# Mutating a minibinder against a Pseudomonadota thiol-disulfide isomerase or thioredoxin

The target was a thiol-disulfide isomerase or thioredoxin from Pseudomonadota, or possibly one domain of it.

Target sequence: MHSLTLTTDNRAQIAAQLAGPRWIVACLCAQWCGTCATYRATFEELAARHPDKLFVWVDIEDQADVIGELDIENFPTLLIQQDDNVAFFGTVLPDGGLAHRMVQAQQALSAEELAALSTSTPERRSWQRDSNLRTMLAS

Starting binder: SPYEFPDYKFRQRKEPRSPIEFAVDMLDYSDYYAEMLLKYGIRDKNEARRLRNRLNQVKRLLRKYGKEEEYREQVERVERLIEEVAQ

Modelled complex:
Amino acid sequence: MHSLTLTTDNRAQIAAQLAGPRWIVACLCAQWCGTCATYRATFEELAARHPDKLFVWVDIEDQADVIGELDIENFPTLLIQQDDNVAFFGTVLPDGGLAHRMVQAQQALSAEELAALSTSTPERRSWQRDSNLRTMLAS
Amino acid sequence: SPYEFPDYKFRQRKEPRSPIEFAVDMLDYSDYYAEMLLKYGIRDKNEARRLRNRLNQVKRLLRKYGKEEEYREQVERVERLIEEVAQ
Repeated sequence: MHSLTLTTDNRAQIAAQLAGPRWIVACLCAQWCGTCATYRATFEELAARHPDKLFVWVDIEDQADVIGELDIENFPTLLIQQDDNVAFFGTVLPDGGLAHRMVQAQQALSAEELAALSTSTPERRSWQRDSNLRTMLAS
Repeated sequence: SPYEFPDYKFRQRKEPRSPIEFAVDMLDYSDYYAEMLLKYGIRDKNEARRLRNRLNQVKRLLRKYGKEEEYREQVERVERLIEEVAQ
């Protein structure tokens, strides 16, 4: 397995890894969603292509006390974050190609460019306010 | 959630799922989960709060896509189950 599943037992360890320069890619899904069952393999393949990043699978029902207030409209939903900068939060198609390109694009930006982008639209500002996984795990 | 219950049988869906199909699947799971908590005598305010947040999300989606009336009875039933879980 190239990814981790978020559990009650490993929340602290994952939170500690979020407190650094490493990019995190989290997938939010649920066991009642058949798309999620099939996407897990695609997510693992994506994780294998990006060994420098932390890939975390999050079941929203199992982790409802951490992420229960997130406004999710469909699955799979990706959260891409470095430290306190939420670079992406949204539904993605389950085929994996777009997610790979999105992860690569974040690496191409300087810290200054990432910071500017994170506040450039109301949607991106809402991600910083509402979708910061470090903040949610610390609660 | 700290609670594990018997296997839940989710619906098979064509992909991509519509927002209404997503909302209905979430509603059905919330219904099941609240029912299981009560069946096993579990009263837990944190679980009730989490379920209420989830149901509010369902209601927003149903309203957005004009399906509120179609699912009103099930939503109201789940609301009652959640309030019982909160006792």

All structures and binding outcomes were predicted by computer, not measured.

## Design 1: p.Ser1Asp/p.Phe10Ile/p.Arg50Pro

The p.Ser1Asp/p.Phe10Ile/p.Arg50Pro variant's affinity was estimated to be far below that of the starting binder, which remained the reference for building and comparing designs. Binder Phe10 had rested against target Trp32 and binder Arg50 against target Ala64, while binder Ser1 grazed target Asp62. The variant could not be placed reliably, perhaps because proline disrupted its third helix.

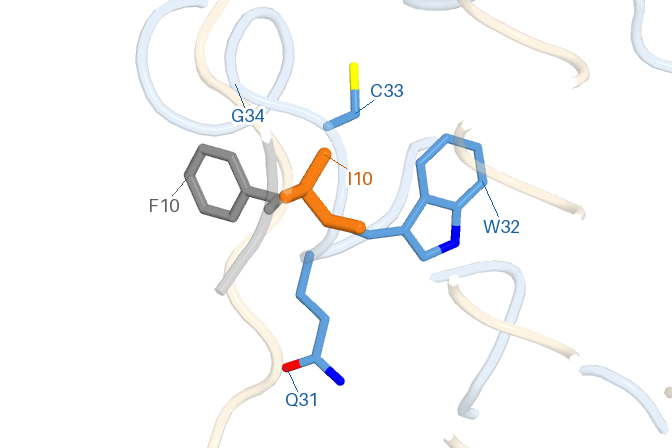
Binder mutation p.Phe10Ile, with the old side chain gray, the new one orange and target Gln31 to Gly34 blue. These views use one predicted model apiece and draw its polar contacts as dashes; the text follows the consensus of the predictions, so the two can differ.

## Design 2: p.Tyr8Leu/p.Phe22Met/p.Arg60Ile

It seemed that p.Tyr8Leu/p.Phe22Met/p.Arg60Ile left predicted affinity much lower. The ring of binder Phe22 had nestled among target Trp32 and Ile72 to Phe75. Binder Arg60 had paired with target Asp71, and binder Tyr8 had brushed target Trp32. No dependable complex emerged; losing either the ring or the charge could have contributed.

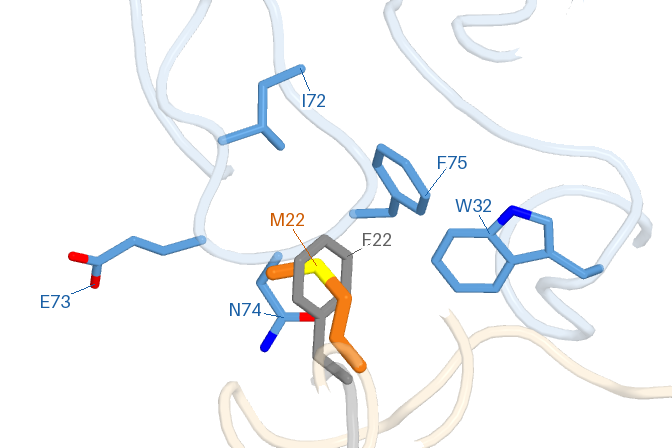
Mutation p.Phe22Met beside target Trp32 and Ile72 to Phe75.

## Design 3: p.Asn53Arg/p.Arg60Lys/p.Lys64Ile

Here p.Asn53Arg/p.Arg60Lys/p.Lys64Ile sharply lowered modelled binding. Binder Arg60 and Lys64 had formed salt bridges with target Asp71 and Glu73, respectively. Isoleucine could not preserve the latter, and arginine may have been too bulky where binder Asn53 had skimmed target Gly68. The new contacts were unresolved.

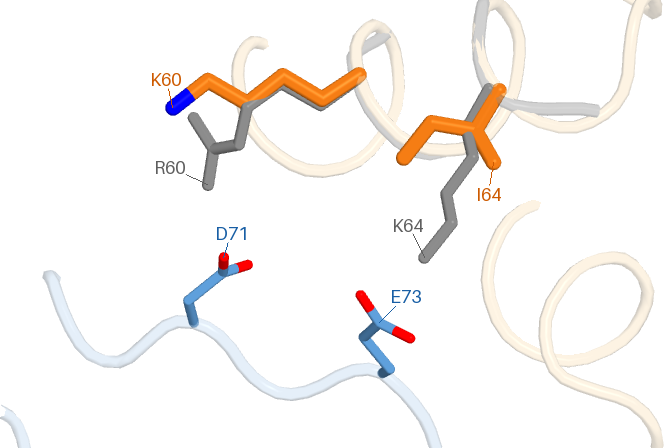
Mutations p.Arg60Lys/p.Lys64Ile with target Asp71 and Glu73.

## Design 4: p.Glu15Arg/p.Met36Glu

The p.Glu15Arg/p.Met36Glu variant's affinity was estimated to be far higher, and it became the reference. In a binder loop, Glu15 had hydrogen-bonded to target Thr35, whereas arginine found no lasting partner. Position 36, in the binder's second helix, had none before or after.

The binder shifted, however. Its Pro19 met target Glu73, and its Arg50 lay against target Glu61 and paired with target Asp62, while its Phe22 left target Ile72. The gain may have come from this repositioning, but neither mutation could be credited alone.

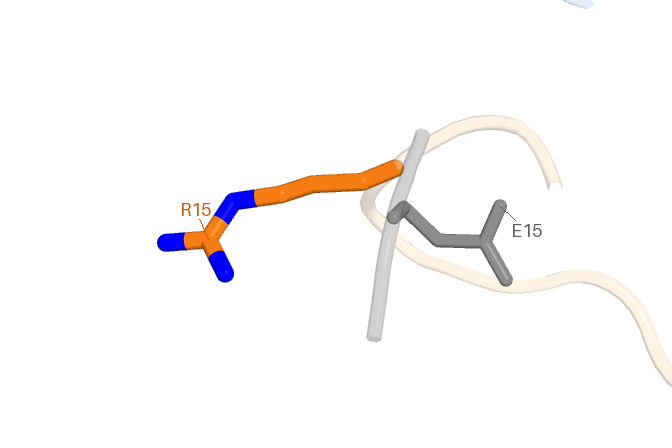
Mutation p.Glu15Arg, with no target residue near enough to draw.

## Design 5: p.Phe10Ile/p.Arg11Lys/p.Tyr65Phe

The mutations p.Phe10Ile/p.Arg11Lys/p.Tyr65Phe appeared to leave computed affinity far below the new reference's. The binder moved, its Ile10 touching target Cys33 and its Lys11 bonding backbone to backbone with target Gly34. It lost the backbone hydrogen bond from its Phe10 to target Thr35, and its Tyr65's packing and hydrogen bond with target Glu73. The tyrosine hydroxyl may have helped anchor the third helix.

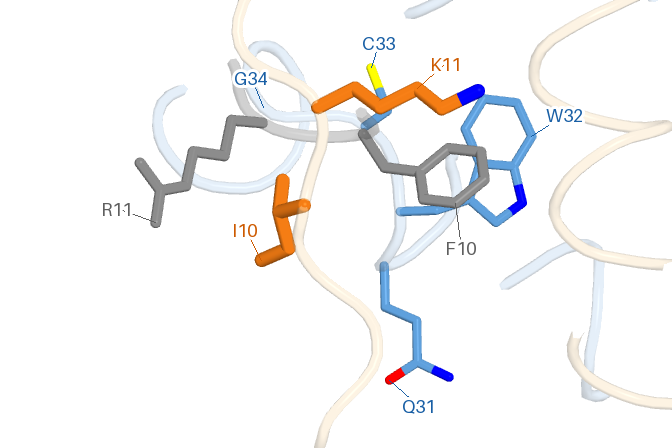
Mutations p.Phe10Ile/p.Arg11Lys near target Gln31 to Gly34.

## Design 6: p.Pro19Val/p.Phe22Arg/p.Arg54Pro

Here p.Pro19Val/p.Phe22Arg/p.Arg54Pro greatly weakened predicted binding and left the binder's position uncertain. Its Pro19 and Phe22 had both touched target Glu73, while its Arg54 had lain against target Trp32 and formed a salt bridge with target Glu61. Burying a charge at the aromatic site and putting proline in a helix were both plausible costs.

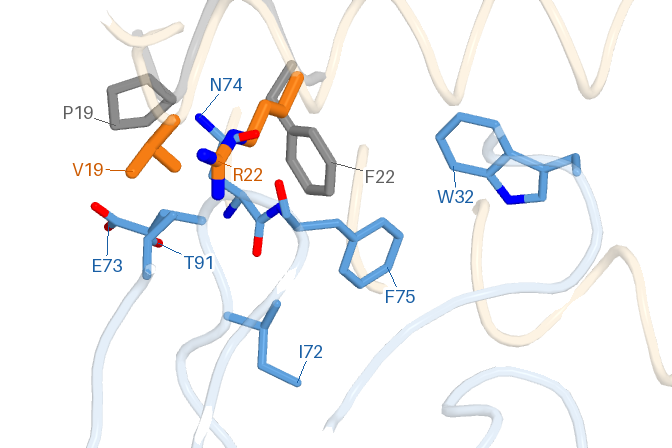
Mutations p.Pro19Val/p.Phe22Arg with target Trp32, Ile72 to Phe75 and Thr91.

## Design 7: p.Arg49Tyr/p.Arg50Gln/p.Arg54Lys

The estimated affinity of p.Arg49Tyr/p.Arg50Gln/p.Arg54Lys fell far short of the reference's. Binder Arg49 had hydrogen-bonded to the backbone of target Asp62, while binder Arg50 and Arg54 had paired with target Asp62 and Glu61, respectively. No trustworthy arrangement was found, but less positive charge probably suited this acidic patch poorly.

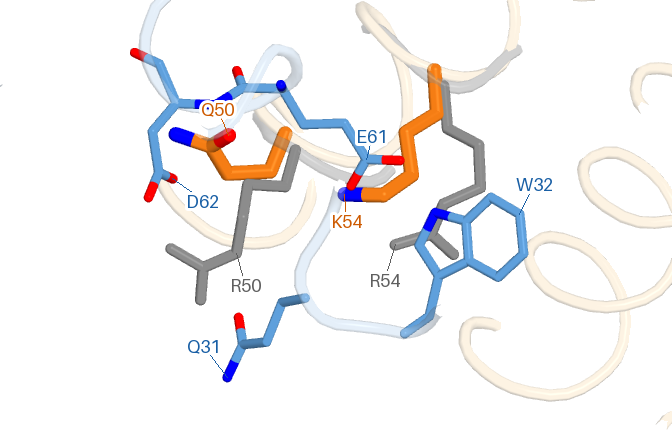
Mutations p.Arg50Gln/p.Arg54Lys with target Gln31, Trp32, Glu61 and Asp62.

## Design 8: p.Asp7Glu/p.Phe22Ile

It seemed that p.Asp7Glu/p.Phe22Ile left modelled affinity much lower, with no clear binding mode. Binder Asp7 had only grazed target Gly34, making binder position 22 the likelier cause. Branched isoleucine, although hydrophobic, may not have reproduced a flat ring's fit against target Trp32 and Phe75.

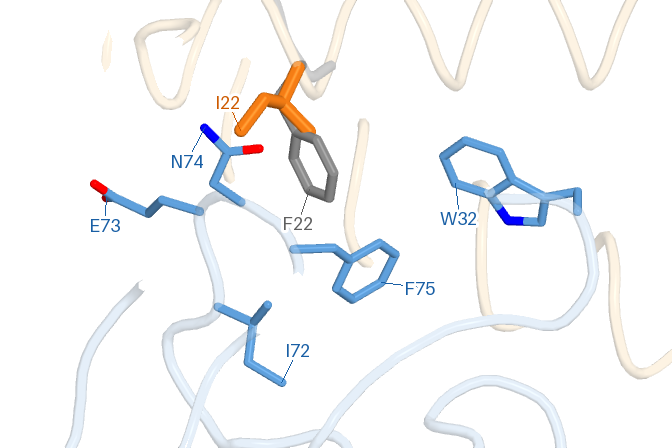
Mutation p.Phe22Ile beside target Trp32 and Ile72 to Phe75.

## Design 9: p.Phe10Arg/p.Gln12Asn/p.Tyr65Ser

Here p.Phe10Arg/p.Gln12Asn/p.Tyr65Ser strongly reduced predicted binding. None of the new residues held a contact, so the bonds from binder Phe10 to target Thr35 and binder Tyr65 to target Glu73 disappeared. Serine was presumably too short to reach. Binder Arg60 also lost its salt bridge with target Asp71.

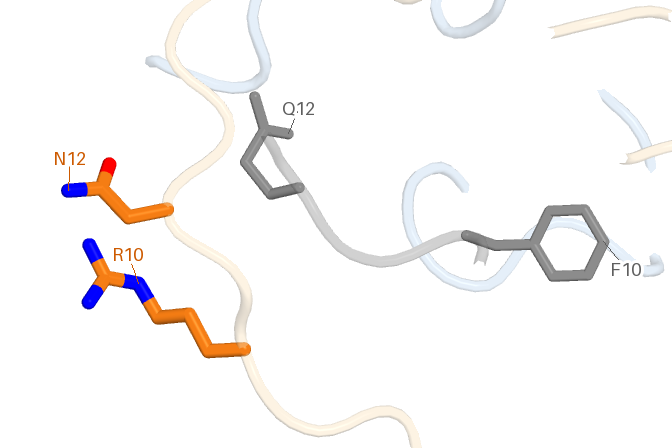
Mutations p.Phe10Arg/p.Gln12Asn, with no target residue within drawing distance.

## Design 10: p.Phe10Gln/p.Tyr29Phe

The p.Phe10Gln/p.Tyr29Phe variant's affinity was estimated to be far below the reference's. Binder Phe29 still leaned on target Trp32, as tyrosine had, but binder Gln10 lacked the backbone bond to target Thr35. Phenylalanine may have helped position that backbone, although the missing hydroxyl at binder position 29 could also have mattered.

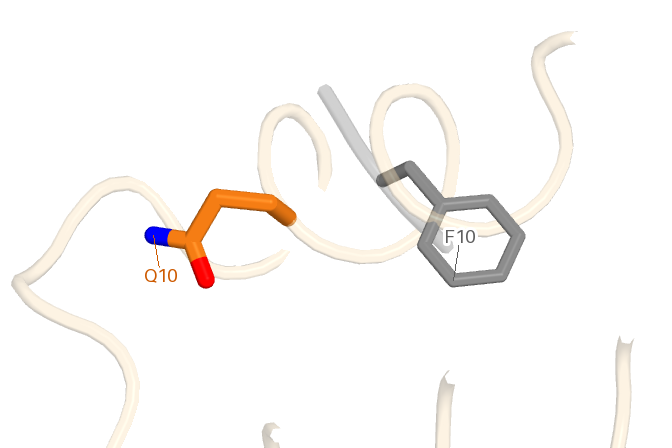
Mutation p.Phe10Gln, with no target residue close enough to show.

## Design 11: p.Asp7Glu/p.Leu61Val

The pair p.Asp7Glu/p.Leu61Val appeared to leave computed affinity much lower, without a reliable complex. Binder Leu61 had rested on target Glu73, and valine is shorter and less suited to helices. Yet p.Asp7Glu, near target Gly34, had also featured in design 8 and could not be assumed harmless.

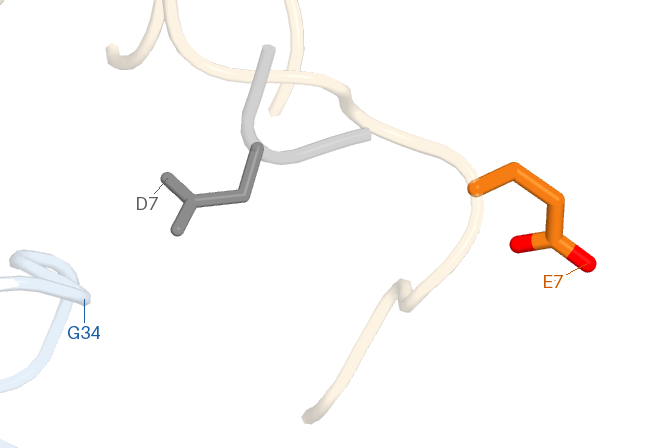
Mutation p.Asp7Glu near target Gly34.

## Design 12: p.Glu4Asp/p.Gln12Leu/p.Arg15Glu

Here p.Glu4Asp/p.Gln12Leu/p.Arg15Glu kept predicted binding about steady, and the reference was retained. These binder loop positions had lacked persistent contacts, and afterwards only the leucine brushed target Thr35. Restoring binder Glu15 without evident cost suggested that design 4's gain did not require the arginine, although the accompanying mutations might have compensated.

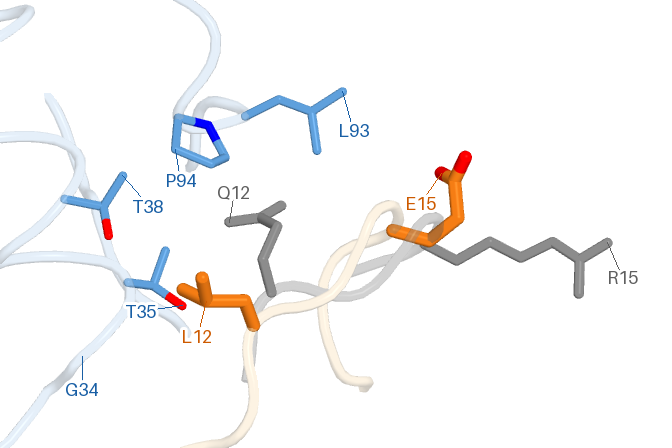
Mutations p.Gln12Leu/p.Arg15Glu with target Gly34, Thr35, Thr38, Leu93 and Pro94.

## Design 13: p.Gln12Arg/p.Phe22Tyr/p.Asn53Met

The estimated affinity of p.Gln12Arg/p.Phe22Tyr/p.Asn53Met was far lower than the reference's, and its placement was doubtful. Binder Gln12 had lacked a regular partner, but binder Asn53 had touched target Ala64 and hydrogen-bonded to the backbone of target Glu61, a bond methionine's side chain could not replace. Tyrosine's hydroxyl may also have crowded the site beside target Phe75.

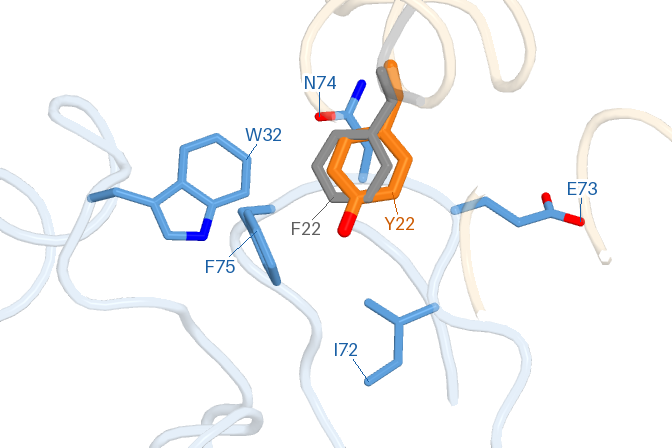
Mutation p.Phe22Tyr beside target Trp32 and Ile72 to Phe75.

## Design 14: p.Ser30Thr/p.Tyr65Arg

It seemed that p.Ser30Thr/p.Tyr65Arg left predicted affinity much lower. Binder position 30 engaged the target in neither form, while binder Arg65 replaced tyrosine's packing and hydrogen bond with a salt bridge to target Glu73. Binder Pro19, Asn53 and Gln57 also lost packing contacts, and the new charge pair apparently could not offset the looser fit.

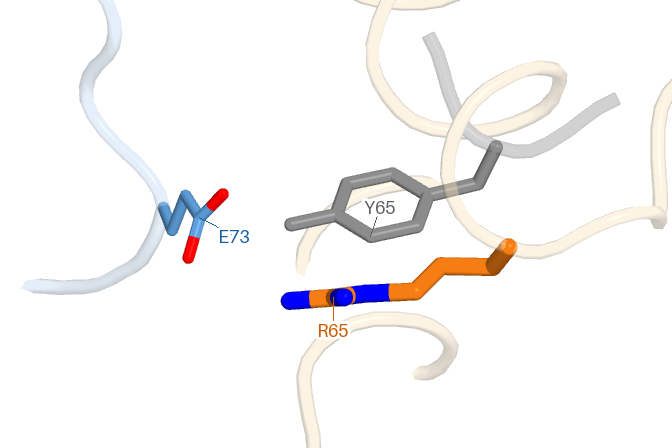
Mutation p.Tyr65Arg with target Glu73.

## Design 15: p.Asp25Leu/p.Arg60Lys/p.Leu81Met

Here p.Asp25Leu/p.Arg60Lys/p.Leu81Met raised predicted binding, and the design became the reference. Binder Asp25 had made no sustained contact, whereas leucine settled against target Trp32, plausibly a better match for its nonpolar ring. Binder Lys60 exchanged arginine's bonds with target Asp71 and Ile72 for hydrogen bonds to the backbone of target Gly68 and Leu70. Binder position 81 stayed out of the interface.

Elsewhere, binder Arg15 bonded to the backbone of target Phe75, binder Pro16 took over its neighbour Arg17's backbone bond to target Asn74, and binder Phe22 regained target Ile72. No single mutation's contribution was isolated.

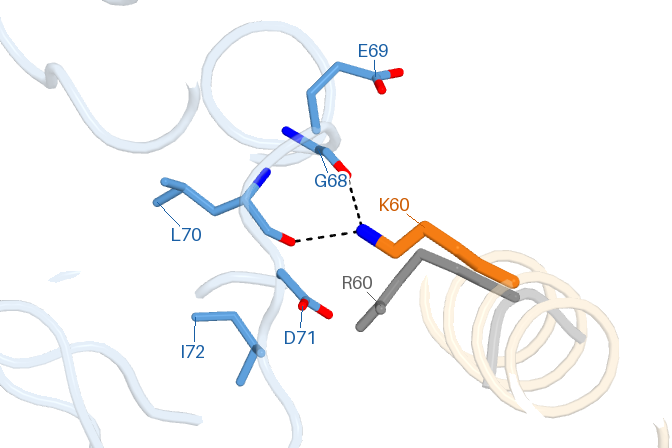
Mutation p.Arg60Lys alongside target Gly68 to Ile72.

## Design 16: p.Pro16Val/p.Asn53Arg

The p.Pro16Val/p.Asn53Arg variant's affinity was estimated to be far below the new reference's, and its contacts could not be established. Valine may have loosened the binder loop that bonded to target Asn74, while arginine may have overfilled asparagine's place against target Glu61 and Ala64.

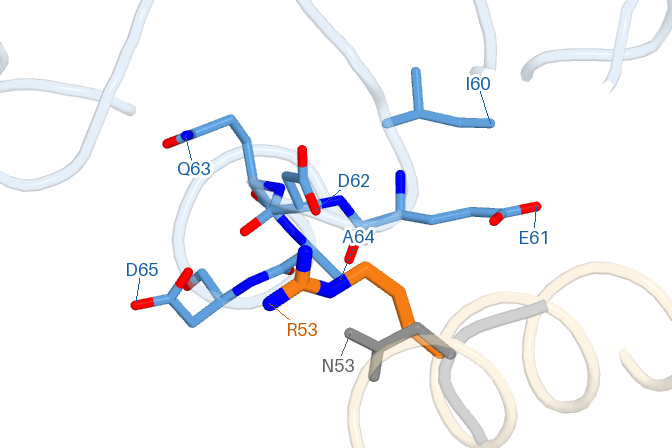
Mutation p.Asn53Arg alongside target Ile60 to Asp65.

## Design 17: p.Arg15Ile/p.Asn53Tyr/p.Lys64Leu

The mutations p.Arg15Ile/p.Asn53Tyr/p.Lys64Leu appeared to leave modelled affinity much lower, with no convincing complex. Binder Arg15 and Asn53 had bonded to the target backbone at Phe75 and Glu61, respectively, and binder Lys64 had bridged target Asp71 and Glu73. The more hydrophobic replacements probably could not sustain these polar links.

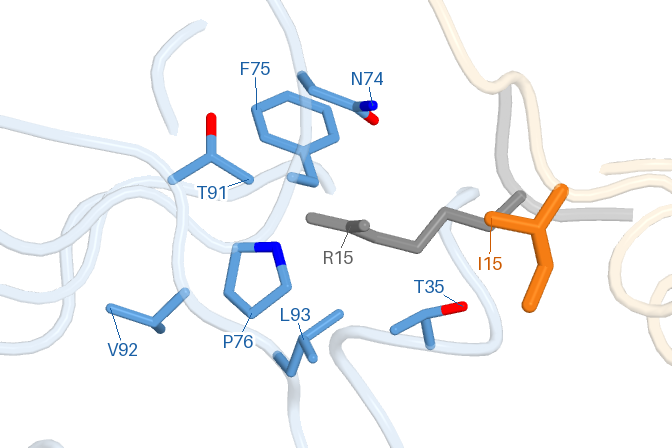
Mutation p.Arg15Ile near target Thr35, Asn74 to Pro76 and Thr91 to Leu93.

## Design 18: p.Tyr29Val/p.Arg50Tyr

Here p.Tyr29Val/p.Arg50Tyr steeply lowered computed binding and left the geometry unresolved. Valine probably covered less of target Trp32 than binder Tyr29 had, and neutral tyrosine could not reproduce binder Arg50's salt bridge with target Asp62.

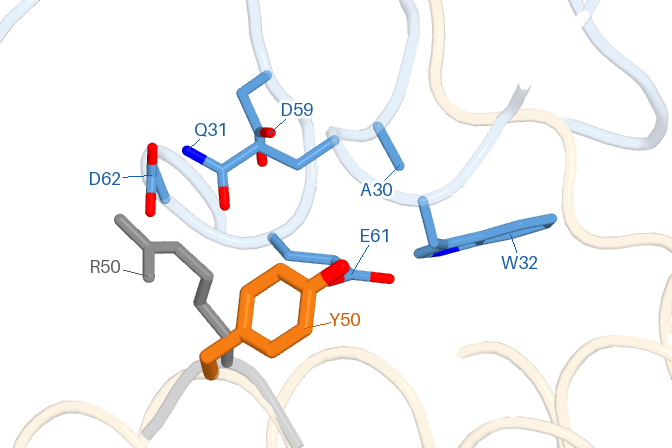
Mutation p.Arg50Tyr near target Gln31, Trp32, Glu61 and Asp62.

## Design 19: p.Phe22Val/p.Arg54Tyr/p.Lys60Glu

The estimated affinity of p.Phe22Val/p.Arg54Tyr/p.Lys60Glu was far below the reference's, and no secure placement emerged. The mutations removed the ring against target Ile72 to Phe75, the charge paired with target Glu61, and the hydrogen-bond donor to target Gly68 and Leu70. Glutamate may also have been repelled by that acidic loop.

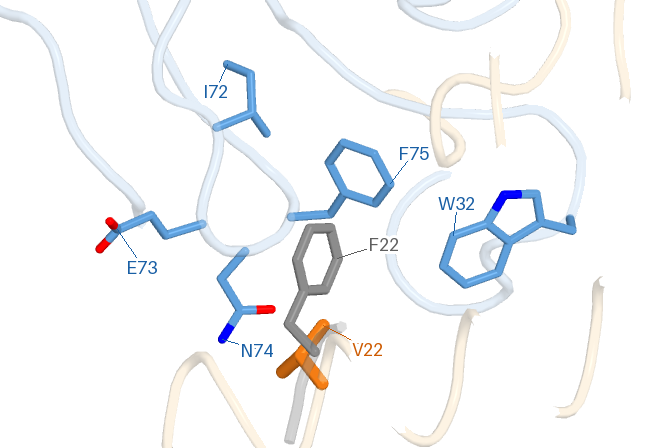
Mutation p.Phe22Val beside target Trp32 and Ile72 to Phe75.

## The design carrying p.Glu15Arg/p.Asp25Leu/p.Met36Glu/p.Arg60Lys/p.Leu81Met

Design 15, which inherited design 4's mutations, was the best overall. Its interface was modelled with confidence, and its predicted binding far exceeded the starting binder's.

Final binder: SPYEFPDYKFRQRKRPRSPIEFAVLMLDYSDYYAEELLKYGIRDKNEARRLRNRLNQVKKLLRKYGKEEEYREQVERVERMIEEVAQ

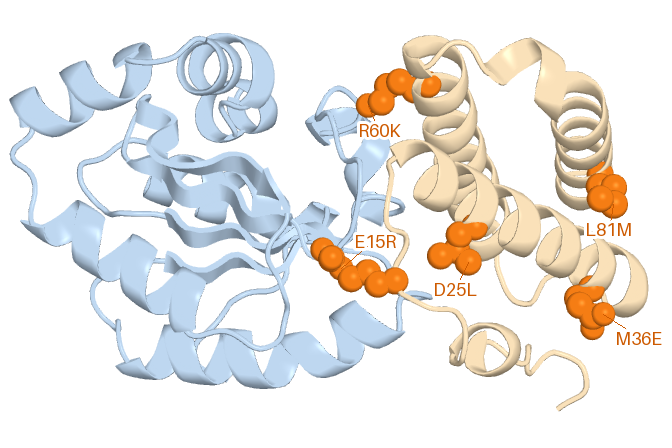
The final complex, with the target pale blue, the binder pale orange and side chains differing from the start as orange spheres.

The predictions favored hydrophobic side chains on the binder's second helix: Leu25, Met26 and Tyr29 against target Trp32, with binder Pro19 and Phe22 against the target loop around Glu73. The adjoining binder Arg15 and Pro16 added hydrogen bonds to that loop.

Along the third helix, they favored positive charges and hydrogen-bond donors. Binder Arg49, Arg50, Asn53 and Arg54 engaged target Glu61 and Asp62, and binder Gln57 and Lys60 reached the target backbone around Gly68. Binder Lys64 paired with target Asp71 and Glu73, while binder Leu61 and Tyr65 supplied packing against the latter.

They disfavored designs that put proline in this helix, removed its positive charges at the interface, enlarged binder Asn53, or replaced binder Phe10, Phe22 or Tyr65. Because the mutations came in groups, these preferences remained inferences, best supported where different substitutions at one position gave the same outcome.